The target is the type 1 fimbrial protein of Dyella solisilvae, possibly a single domain of it: MALDLPGVVRDSLVITSAAIVPRACTTPNVVVRLGKHMQSEFMGEGYTTAAVRFQIDLNNCPAGMTSIAYRIDAATTVLDATQSVVALDGSSSATGVGVQLLDGSGTTSFPLGRAVNFEGYDPHAGGSYSIPLKARYYQTGSSVGVGPANTSMTFTMIYE

The starting antibody Fv, with VH and VL each numbered sequentially, is: VH: EVKLVESGPELKKPGETVKISCKASGFTYKFDHTNWVKQAPGKGLKWMGWIYTGNGKLTYADDFKGRFAFSLETSASTAYLQINNLKNEDTATYFCARPGDEDDAMEYWGQGTTLTVSS VL: DIVMTQAPATLSVTPGDRVSLSCRASQSIYDKVYWYQQKSHESPRLLLKYASKLESGIPSRFSGSGSGSDFTLTINSVEPEDVGMYYCQNYHDGLWTFGGGTKLEIK

Predicted complex (target, then binder):
Amino acid sequence: MALDLPGVVRDSLVITSAAIVPRACTTPNVVVRLGKHMQSEFMGEGYTTAAVRFQIDLNNCPAGMTSIAYRIDAATTVLDATQSVVALDGSSSATGVGVQLLDGSGTTSFPLGRAVNFEGYDPHAGGSYSIPLKARYYQTGSSVGVGPANTSMTFTMIYE
Amino acid sequence: EVKLVESGPELKKPGETVKISCKASGFTYKFDHTNWVKQAPGKGLKWMGWIYTGNGKLTYADDFKGRFAFSLETSASTAYLQINNLKNEDTATYFCARPGDEDDAMEYWGQGTTLTVSS
Amino acid sequence: DIVMTQAPATLSVTPGDRVSLSCRASQSIYDKVYWYQQKSHESPRLLLKYASKLESGIPSRFSGSGSGSDFTLTINSVEPEDVGMYYCQNYHDGLWTFGGGTKLEIK
Repeated sequence: MALDLPGVVRDSLVITSAAIVPRACTTPNVVVRLGKHMQSEFMGEGYTTAAVRFQIDLNNCPAGMTSIAYRIDAATTVLDATQSVVALDGSSSATGVGVQLLDGSGTTSFPLGRAVNFEGYDPHAGGSYSIPLKARYYQTGSSVGVGPANTSMTFTMIYE
Repeated sequence: EVKLVESGPELKKPGETVKISCKASGFTYKFDHTNWVKQAPGKGLKWMGWIYTGNGKLTYADDFKGRFAFSLETSASTAYLQINNLKNEDTATYFCARPGDEDDAMEYWGQGTTLTVSS
Repeated sequence: DIVMTQAPATLSVTPGDRVSLSCRASQSIYDKVYWYQQKSHESPRLLLKYASKLESGIPSRFSGSGSGSDFTLTINSVEPEDVGMYYCQNYHDGLWTFGGGTKLEIK
């Protein structure tokens, strides 16, 4: 028996692709492991864990489109739209913490619910690409309650 | 094997320009920060700034705004540090460094490039 | 900007000694301190994250403590191979800051 220790905040951000276009890029789902964090590590509202690098792969994108854009939507309540902090999902029991989505550099919040152009698309050749992002836990309450801490987001491709 | 390999030692005179390279290999992610760190002889580590390999976004530490420029050759997985109008105080070892899976620490380091500036 | 101050500048010890190296931040940085070892003519090596989390492959004689603005790296029983420079580092809002370093040497 490996007990989950009291005071452990655990688990993953899952990003699920929602692209529906049959002649489009393939976008595999991504599971982001935000790591185990002890309750005692959370030192007050606004505390963040280290940002974890991940990427969304755009596989086998066809040539000939004018542009590719994408949008990331929270599947849970957006707790802070300016900082892109979202609530944990209904299977989570941790409290006082959300998940923050960041751009690939980790220095700027990544906008939720808004289309962003993918600048790296080569319309002549198409190809496979990656969208780099980062995510971390963000303390939203004065204290953190222990338990699983998961959320999910939806990734949507937009072709023109 | 994950590694960062820097270009070889440089001997320069004041007023000249040097360009130091840092080639990344074995990383499972295309995009990350490449940091540059200066260490003068007998001195400590001084962070110079970073360039993000995904889009070229960069930051210079205050002491390195001016004669110092970071750049990328993404097709070669290579970052560059250019130092213009070299001065004797630029004599140092220059490291490139990248974080691991988490953002805050520099897990991977180049071997260092020794630059000597003398007349 | 955050300033990281290390003390002492040099620490001379005998093998087997328990030693502590100090790192102080100019403002509270929570647990956001990272420790590095740099042996002569080598690149720095990451030892600890978040003040106290030991990196894989680092000997268990190394440990870290502290939060807020005062941090300590402890080597429980110094070995001759531990000679070198030790640096603390903080990351805040895209800015990386190193302390001045502590030189560890054997008498």

All structures and effects on binding described here come from computation, not experiment.

The first variant combines VH Y52->S in CDR-H2 with VH P99->Q in CDR-H3. The parent, here the starting design, has no reliably modelled position on the target, so neither old residue has known contacts. The variant is predicted to underperform the parent. It too lacks a dependable pose, leaving the loss unexplained.

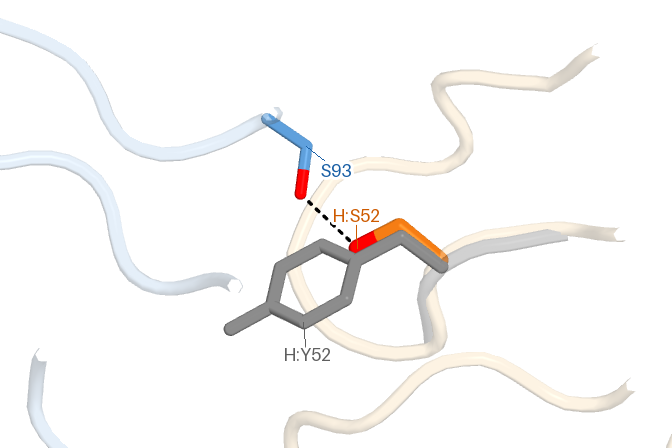
VH Y52->S near target S93, with the old binder laid onto the new pose, the old side chain gray, the new one orange and the target blue. These views use one predicted model apiece and draw its polar contacts as dashes; the description keeps to bonds found in a majority of the models.

VH D104->W in CDR-H3 and VL K32->L in CDR-L1 trade charged residues with no assigned partners for hydrophobic ones. Once they are introduced, the modelled interaction weakens. No trustworthy pose emerges, and the parent stays.

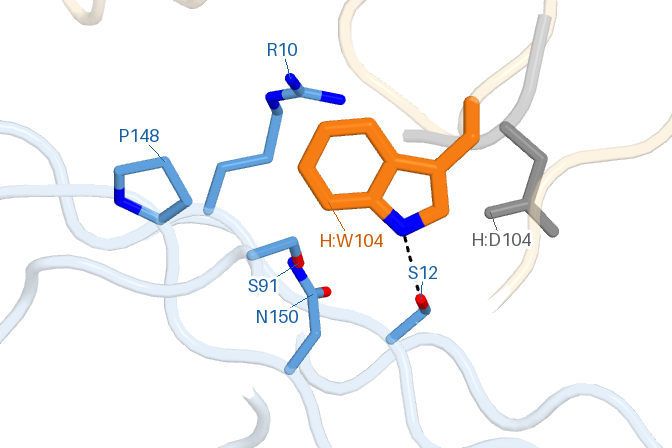
VH D104->W with target R10, S12, S91, P148 and N150, the old binder laid onto the new pose.

VL Y30->W and VL K32->L enlarge one CDR-L1 ring and remove a nearby charge, at positions whose contacts are unknown. For this pair, the model expects binding to fall. The placement remains too uncertain to suggest why.

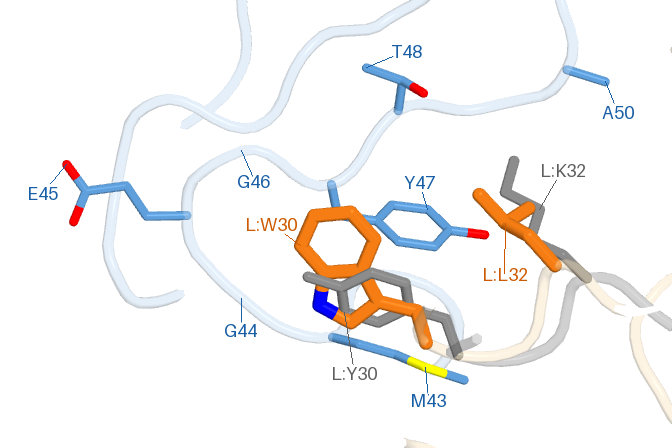
VL Y30->W and K32->L beside target M43 through T48 and A50.

VH G100->S adds a side chain in CDR-H3, while VL D31->G removes one in CDR-L1; neither old residue has an established partner. If both are applied, binding is predicted to go down. Exchanging glycines can alter loop flexibility, but there is no firm pose against which to judge that idea.

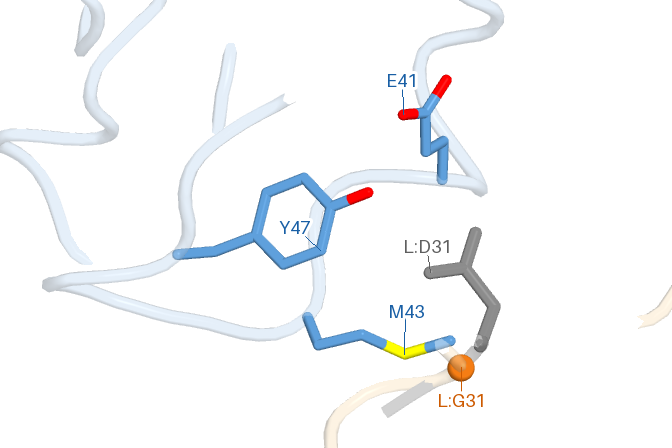
VL D31->G near target E41, M43 and Y47.

VH K30->T in CDR-H1 accompanies VL W96->R in CDR-L3, again without known contacts. On assessment, the binder is expected to do worse than the parent. One positive charge has gone and another replaces an aromatic ring, but the unsettled pose implicates neither.

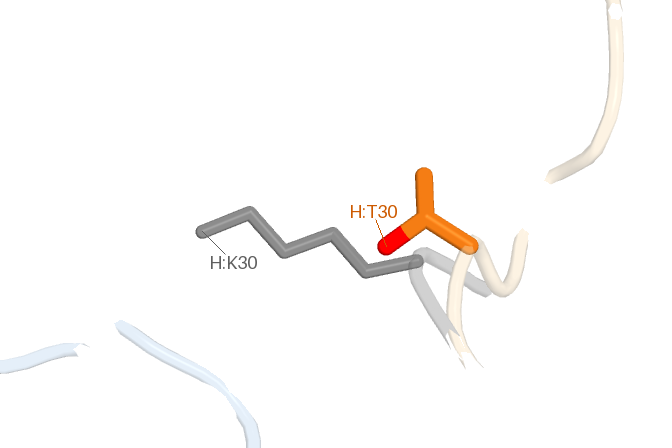
VH K30->T, with the old binder laid onto the new pose and no target residue close enough to draw.

VH D104->E lengthens an acidic side chain, and VL Y50->D puts an acid in place of a CDR-L2 ring. What the old residues touch is undetermined. With these replacements, the computed interaction weakens, and the binder still has no clear site.

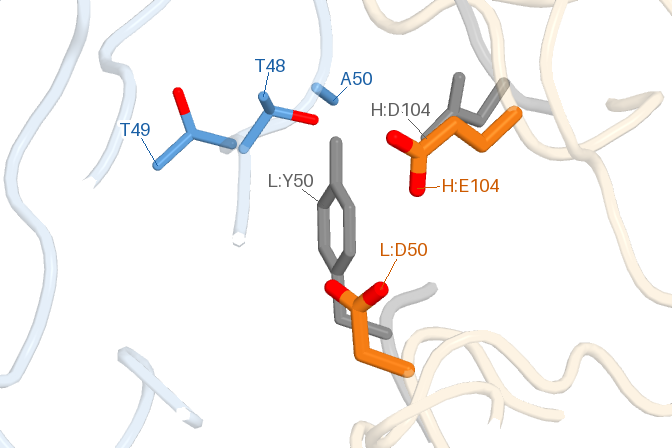
VH D104->E and VL Y50->D with target T48, T49 and A50.

VH D104->N and VL K32->M neutralize opposite charges, neither with a known partner, while roughly preserving shape. The model expects binding to fall. Even this gentler change at the two positions yields no credible pose.

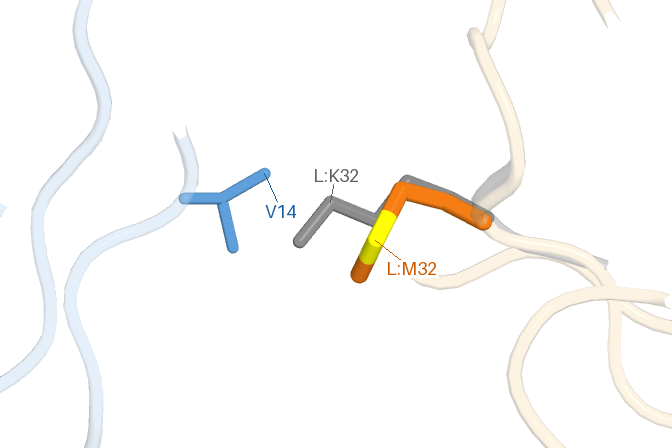
VL K32->M near target V14, with the old binder laid onto the new pose.

VL K32->M is next paired with VL Y91->F, which removes a hydroxyl in CDR-L3. The old contacts are likewise unknown. Applying the pair is predicted to lower binding, and no interface is defined well enough to offer a reason.

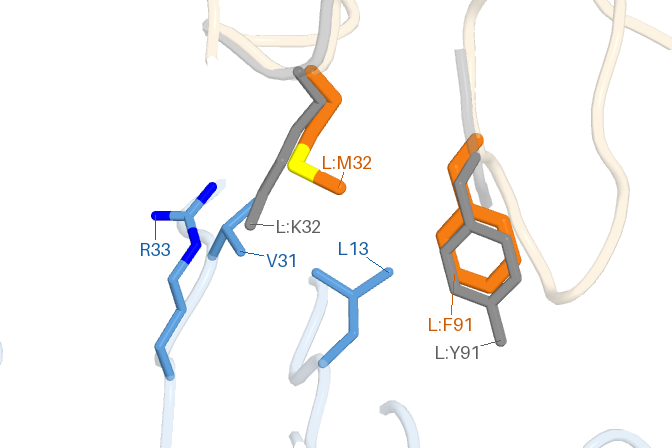
VL K32->M and Y91->F with target L13, V31 and R33, the old binder laid onto the new pose.

VH D32->Y adds a ring to CDR-H1 and VL Y30->I takes one from CDR-L1, both at positions without assigned contacts. In the prediction, this binder trails the parent. Its pose is also unresolved.

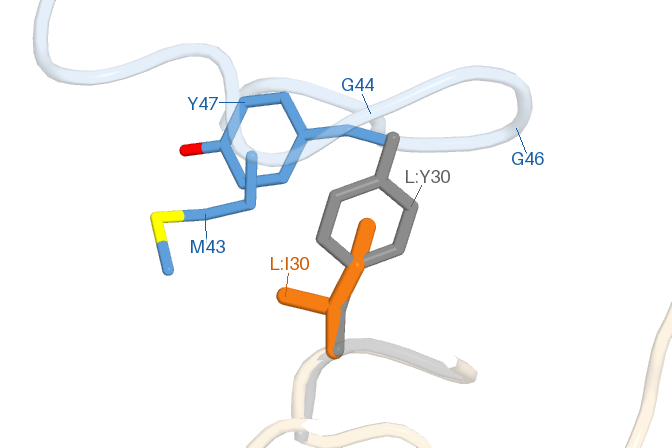
VL Y30->I near target M43, G44, G46 and Y47, with the old binder laid onto the new pose.

VH E102->W in CDR-H3 and VL K32->V substitute hydrophobic side chains for charges of unknown role. Once they are in place, the modelled interaction weakens. The added hydrophobicity does not settle the binder, and the starting design remains the parent.

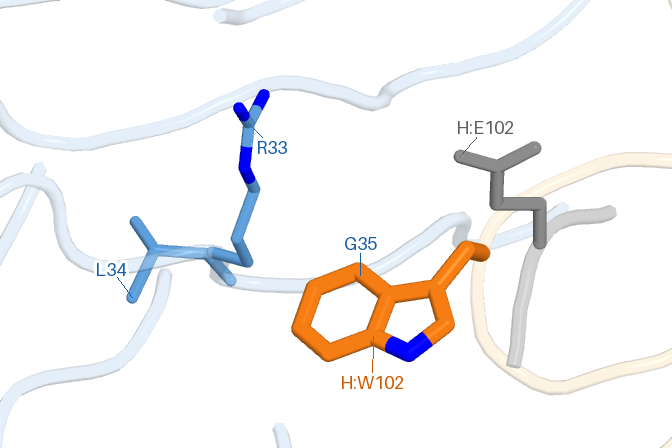
VH E102->W near target R33, L34 and G35, with the old binder laid onto the new pose.

VH F31->W enlarges a CDR-H1 ring, and VH Y52->F removes a CDR-H2 hydroxyl; neither old residue has defined contacts. For these replacements, the model expects binding to rise sharply, and the variant becomes the parent. A confident pose appears, with VH W31 against target S130 and P132, and VH F52 against target G104, S105 and P132. Proline and the exposed backbone of a glycine-containing loop make good surfaces for aromatic rings, and a hydroxyl might be costly to bury there. The two contributions cannot be separated, however.

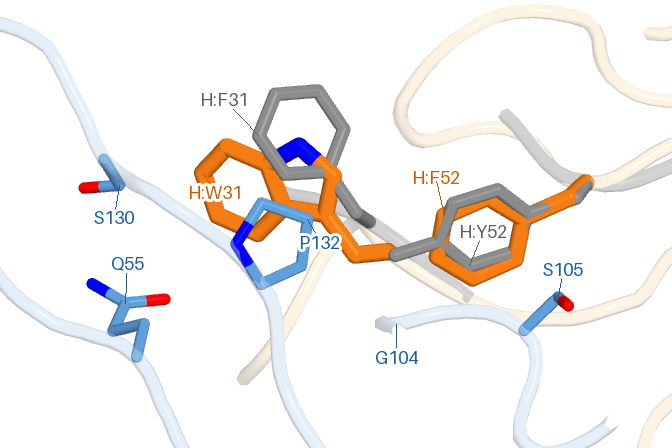
VH Y52->F and F31->W with target Q55, G104, S105, S130 and P132.

The next variant carries VH D103->Y in CDR-H3 and VL Y30->G. In the parent, VH D103 forms a salt bridge with target K134, while VL Y30 lies against target M43 and Y47 and hydrogen bonds to the backbone of target E45. If both are replaced, predicted binding drops steeply. The pose becomes unreliable, plausibly because tyrosine cannot supply the charge and glycine cannot supply the packing.

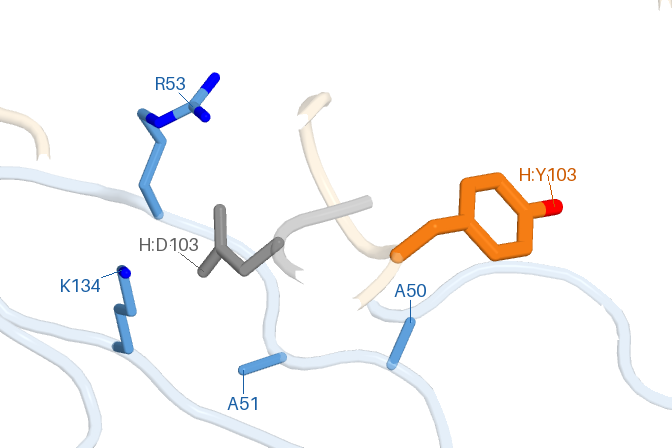
VH D103->Y with target A50, A51, R53 and K134, the variant laid onto the earlier design's pose.

VH Y29->L alters a CDR-H1 ring resting on target R53, and VH F52->D alters the one covering target G104, S105 and P132. Assessed together, they are predicted to leave the binder far behind the parent, with no dependable pose. Leucine may be a poorer partner for arginine than an aromatic ring, and aspartate would bring a charge onto an uncharged patch. Either could account for the loss.

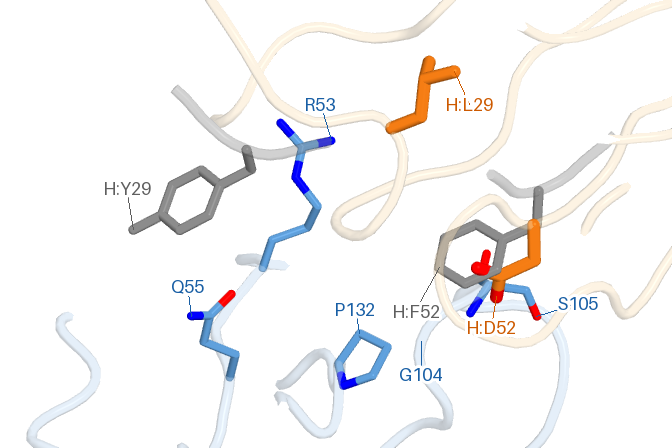
VH F52->D and Y29->L with target R53, Q55, G104, S105 and P132.

VH D103->Y returns with VL K32->H. The aspartate pairs with target K134, and the lysine touches target Y47 and hydrogen bonds to the backbone of target T48. With both introduced, the modelled interaction weakens greatly and the pose is no longer secure. The salt bridge is a suspect, since both variants with VH Y103 fare badly, but the shorter histidine may also fail to reach the target backbone.

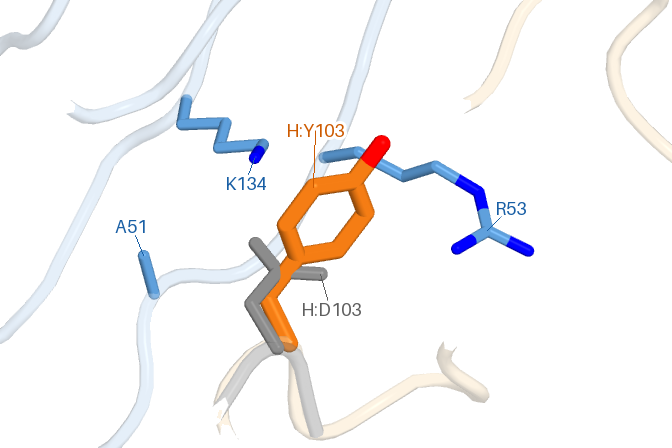
VH D103->Y beside target A51, R53 and K134.

VH E102->I replaces an acid lying against target A50, and VL Y91->S shrinks a ring that only grazes target G106. The model expects binding to rise, and both replacements are carried forward. VH I102 only brushes target A50, VL S91 makes no persistent contact, and VL K32 loses its packing on target Y47. These contacts do not explain the gain, although removing a charge next to alanine may help.

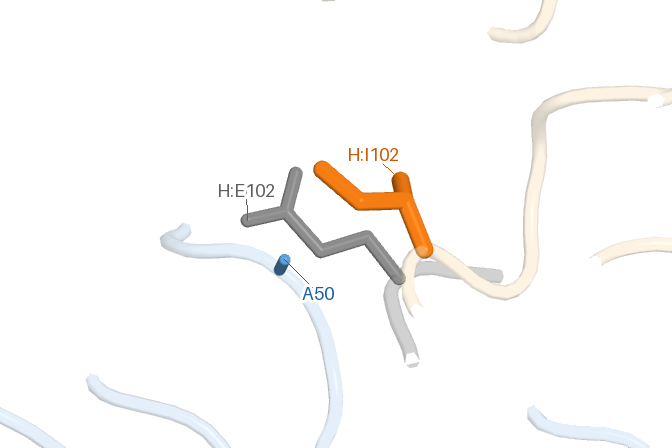
VH E102->I beside target A50.

VH W31->F restores the original ring at a position touching target P132. It comes with VH H33->L in CDR-H1, where histidine contacts target S105 and hydrogen bonds to its backbone. If both are applied, binding is predicted to go up substantially, and the variant becomes the parent. VH F31 still meets target P132, and VH L33 packs against target S105 without the hydrogen bond. A closer nonpolar fit may outweigh that bond, though neither replacement is tested alone. Tryptophan at VH 31 is evidently not required for the pose in this setting.

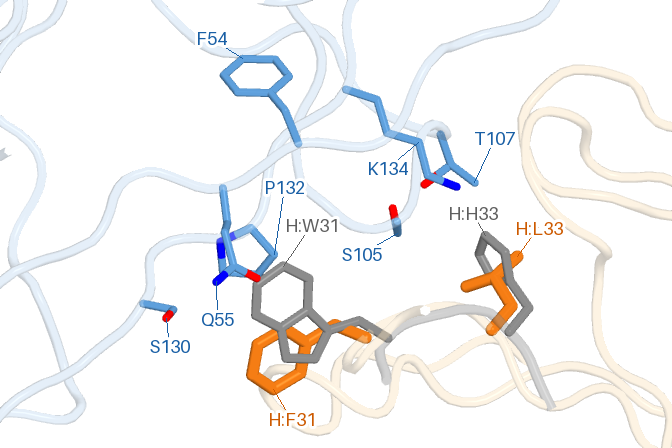
VH W31->F and H33->L with target F54, Q55, S105, T107, S130, P132 and K134.

This design is the best overall, with a confident interface and far stronger predicted binding than the start. It retains VH H33->L, Y52->F and E102->I, together with VL Y91->S: VH: EVKLVESGPELKKPGETVKISCKASGFTYKFDLTNWVKQAPGKGLKWMGWIFTGNGKLTYADDFKGRFAFSLETSASTAYLQINNLKNEDTATYFCARPGDIDDAMEYWGQGTTLTVSS VL: DIVMTQAPATLSVTPGDRVSLSCRASQSIYDKVYWYQQKSHESPRLLLKYASKLESGIPSRFSGSGSGSDFTLTINSVEPEDVGMYYCQNSHDGLWTFGGGTKLEIK

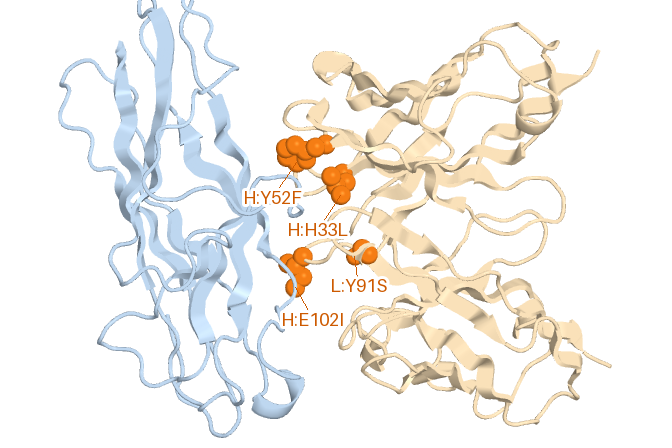
The final complex, with the target pale blue, the binder pale orange and side chains differing from the start as orange spheres.

On this target, the predictions favor aromatic and nonpolar side chains over P132 and the neighboring loop. VH F31 and F52 share target P132, VH L33, W50 and F52 surround target S105, and VH W50 also reaches target T107. At the edge of this patch, VH K57 forms a salt bridge with target D103 and hydrogen bonds to target T107 and T108.

The target's basic strand residues, R53 and K134, suit an acidic partner. In the final model VH D32 pairs with both, whereas the earlier bridge from VH D103 is no longer evident. Target R53 also lies against the ring of VH Y29 and hydrogen bonds to the backbone of VH G100 and D101.

The target loop from M43 to A50 suits side chains that can both pack and hydrogen bond. VL Y30 and D31 contact target M43 and Y47, bonding to the E45 backbone and to Y47 respectively, and VL K32 bonds to the target T48 backbone. VL Y50 covers target A50, and the framework residue VL S67 touches target M43.

The predictions disfavor variants that put serine or aspartate at VH 52, remove the acid at VH 32, 103 or 104, or replace VH Y29 or VL Y30, D31, K32 or Y50. Each of these changes comes paired with another, many before any pose is established, so they are cautions about combinations more than verdicts on single residues.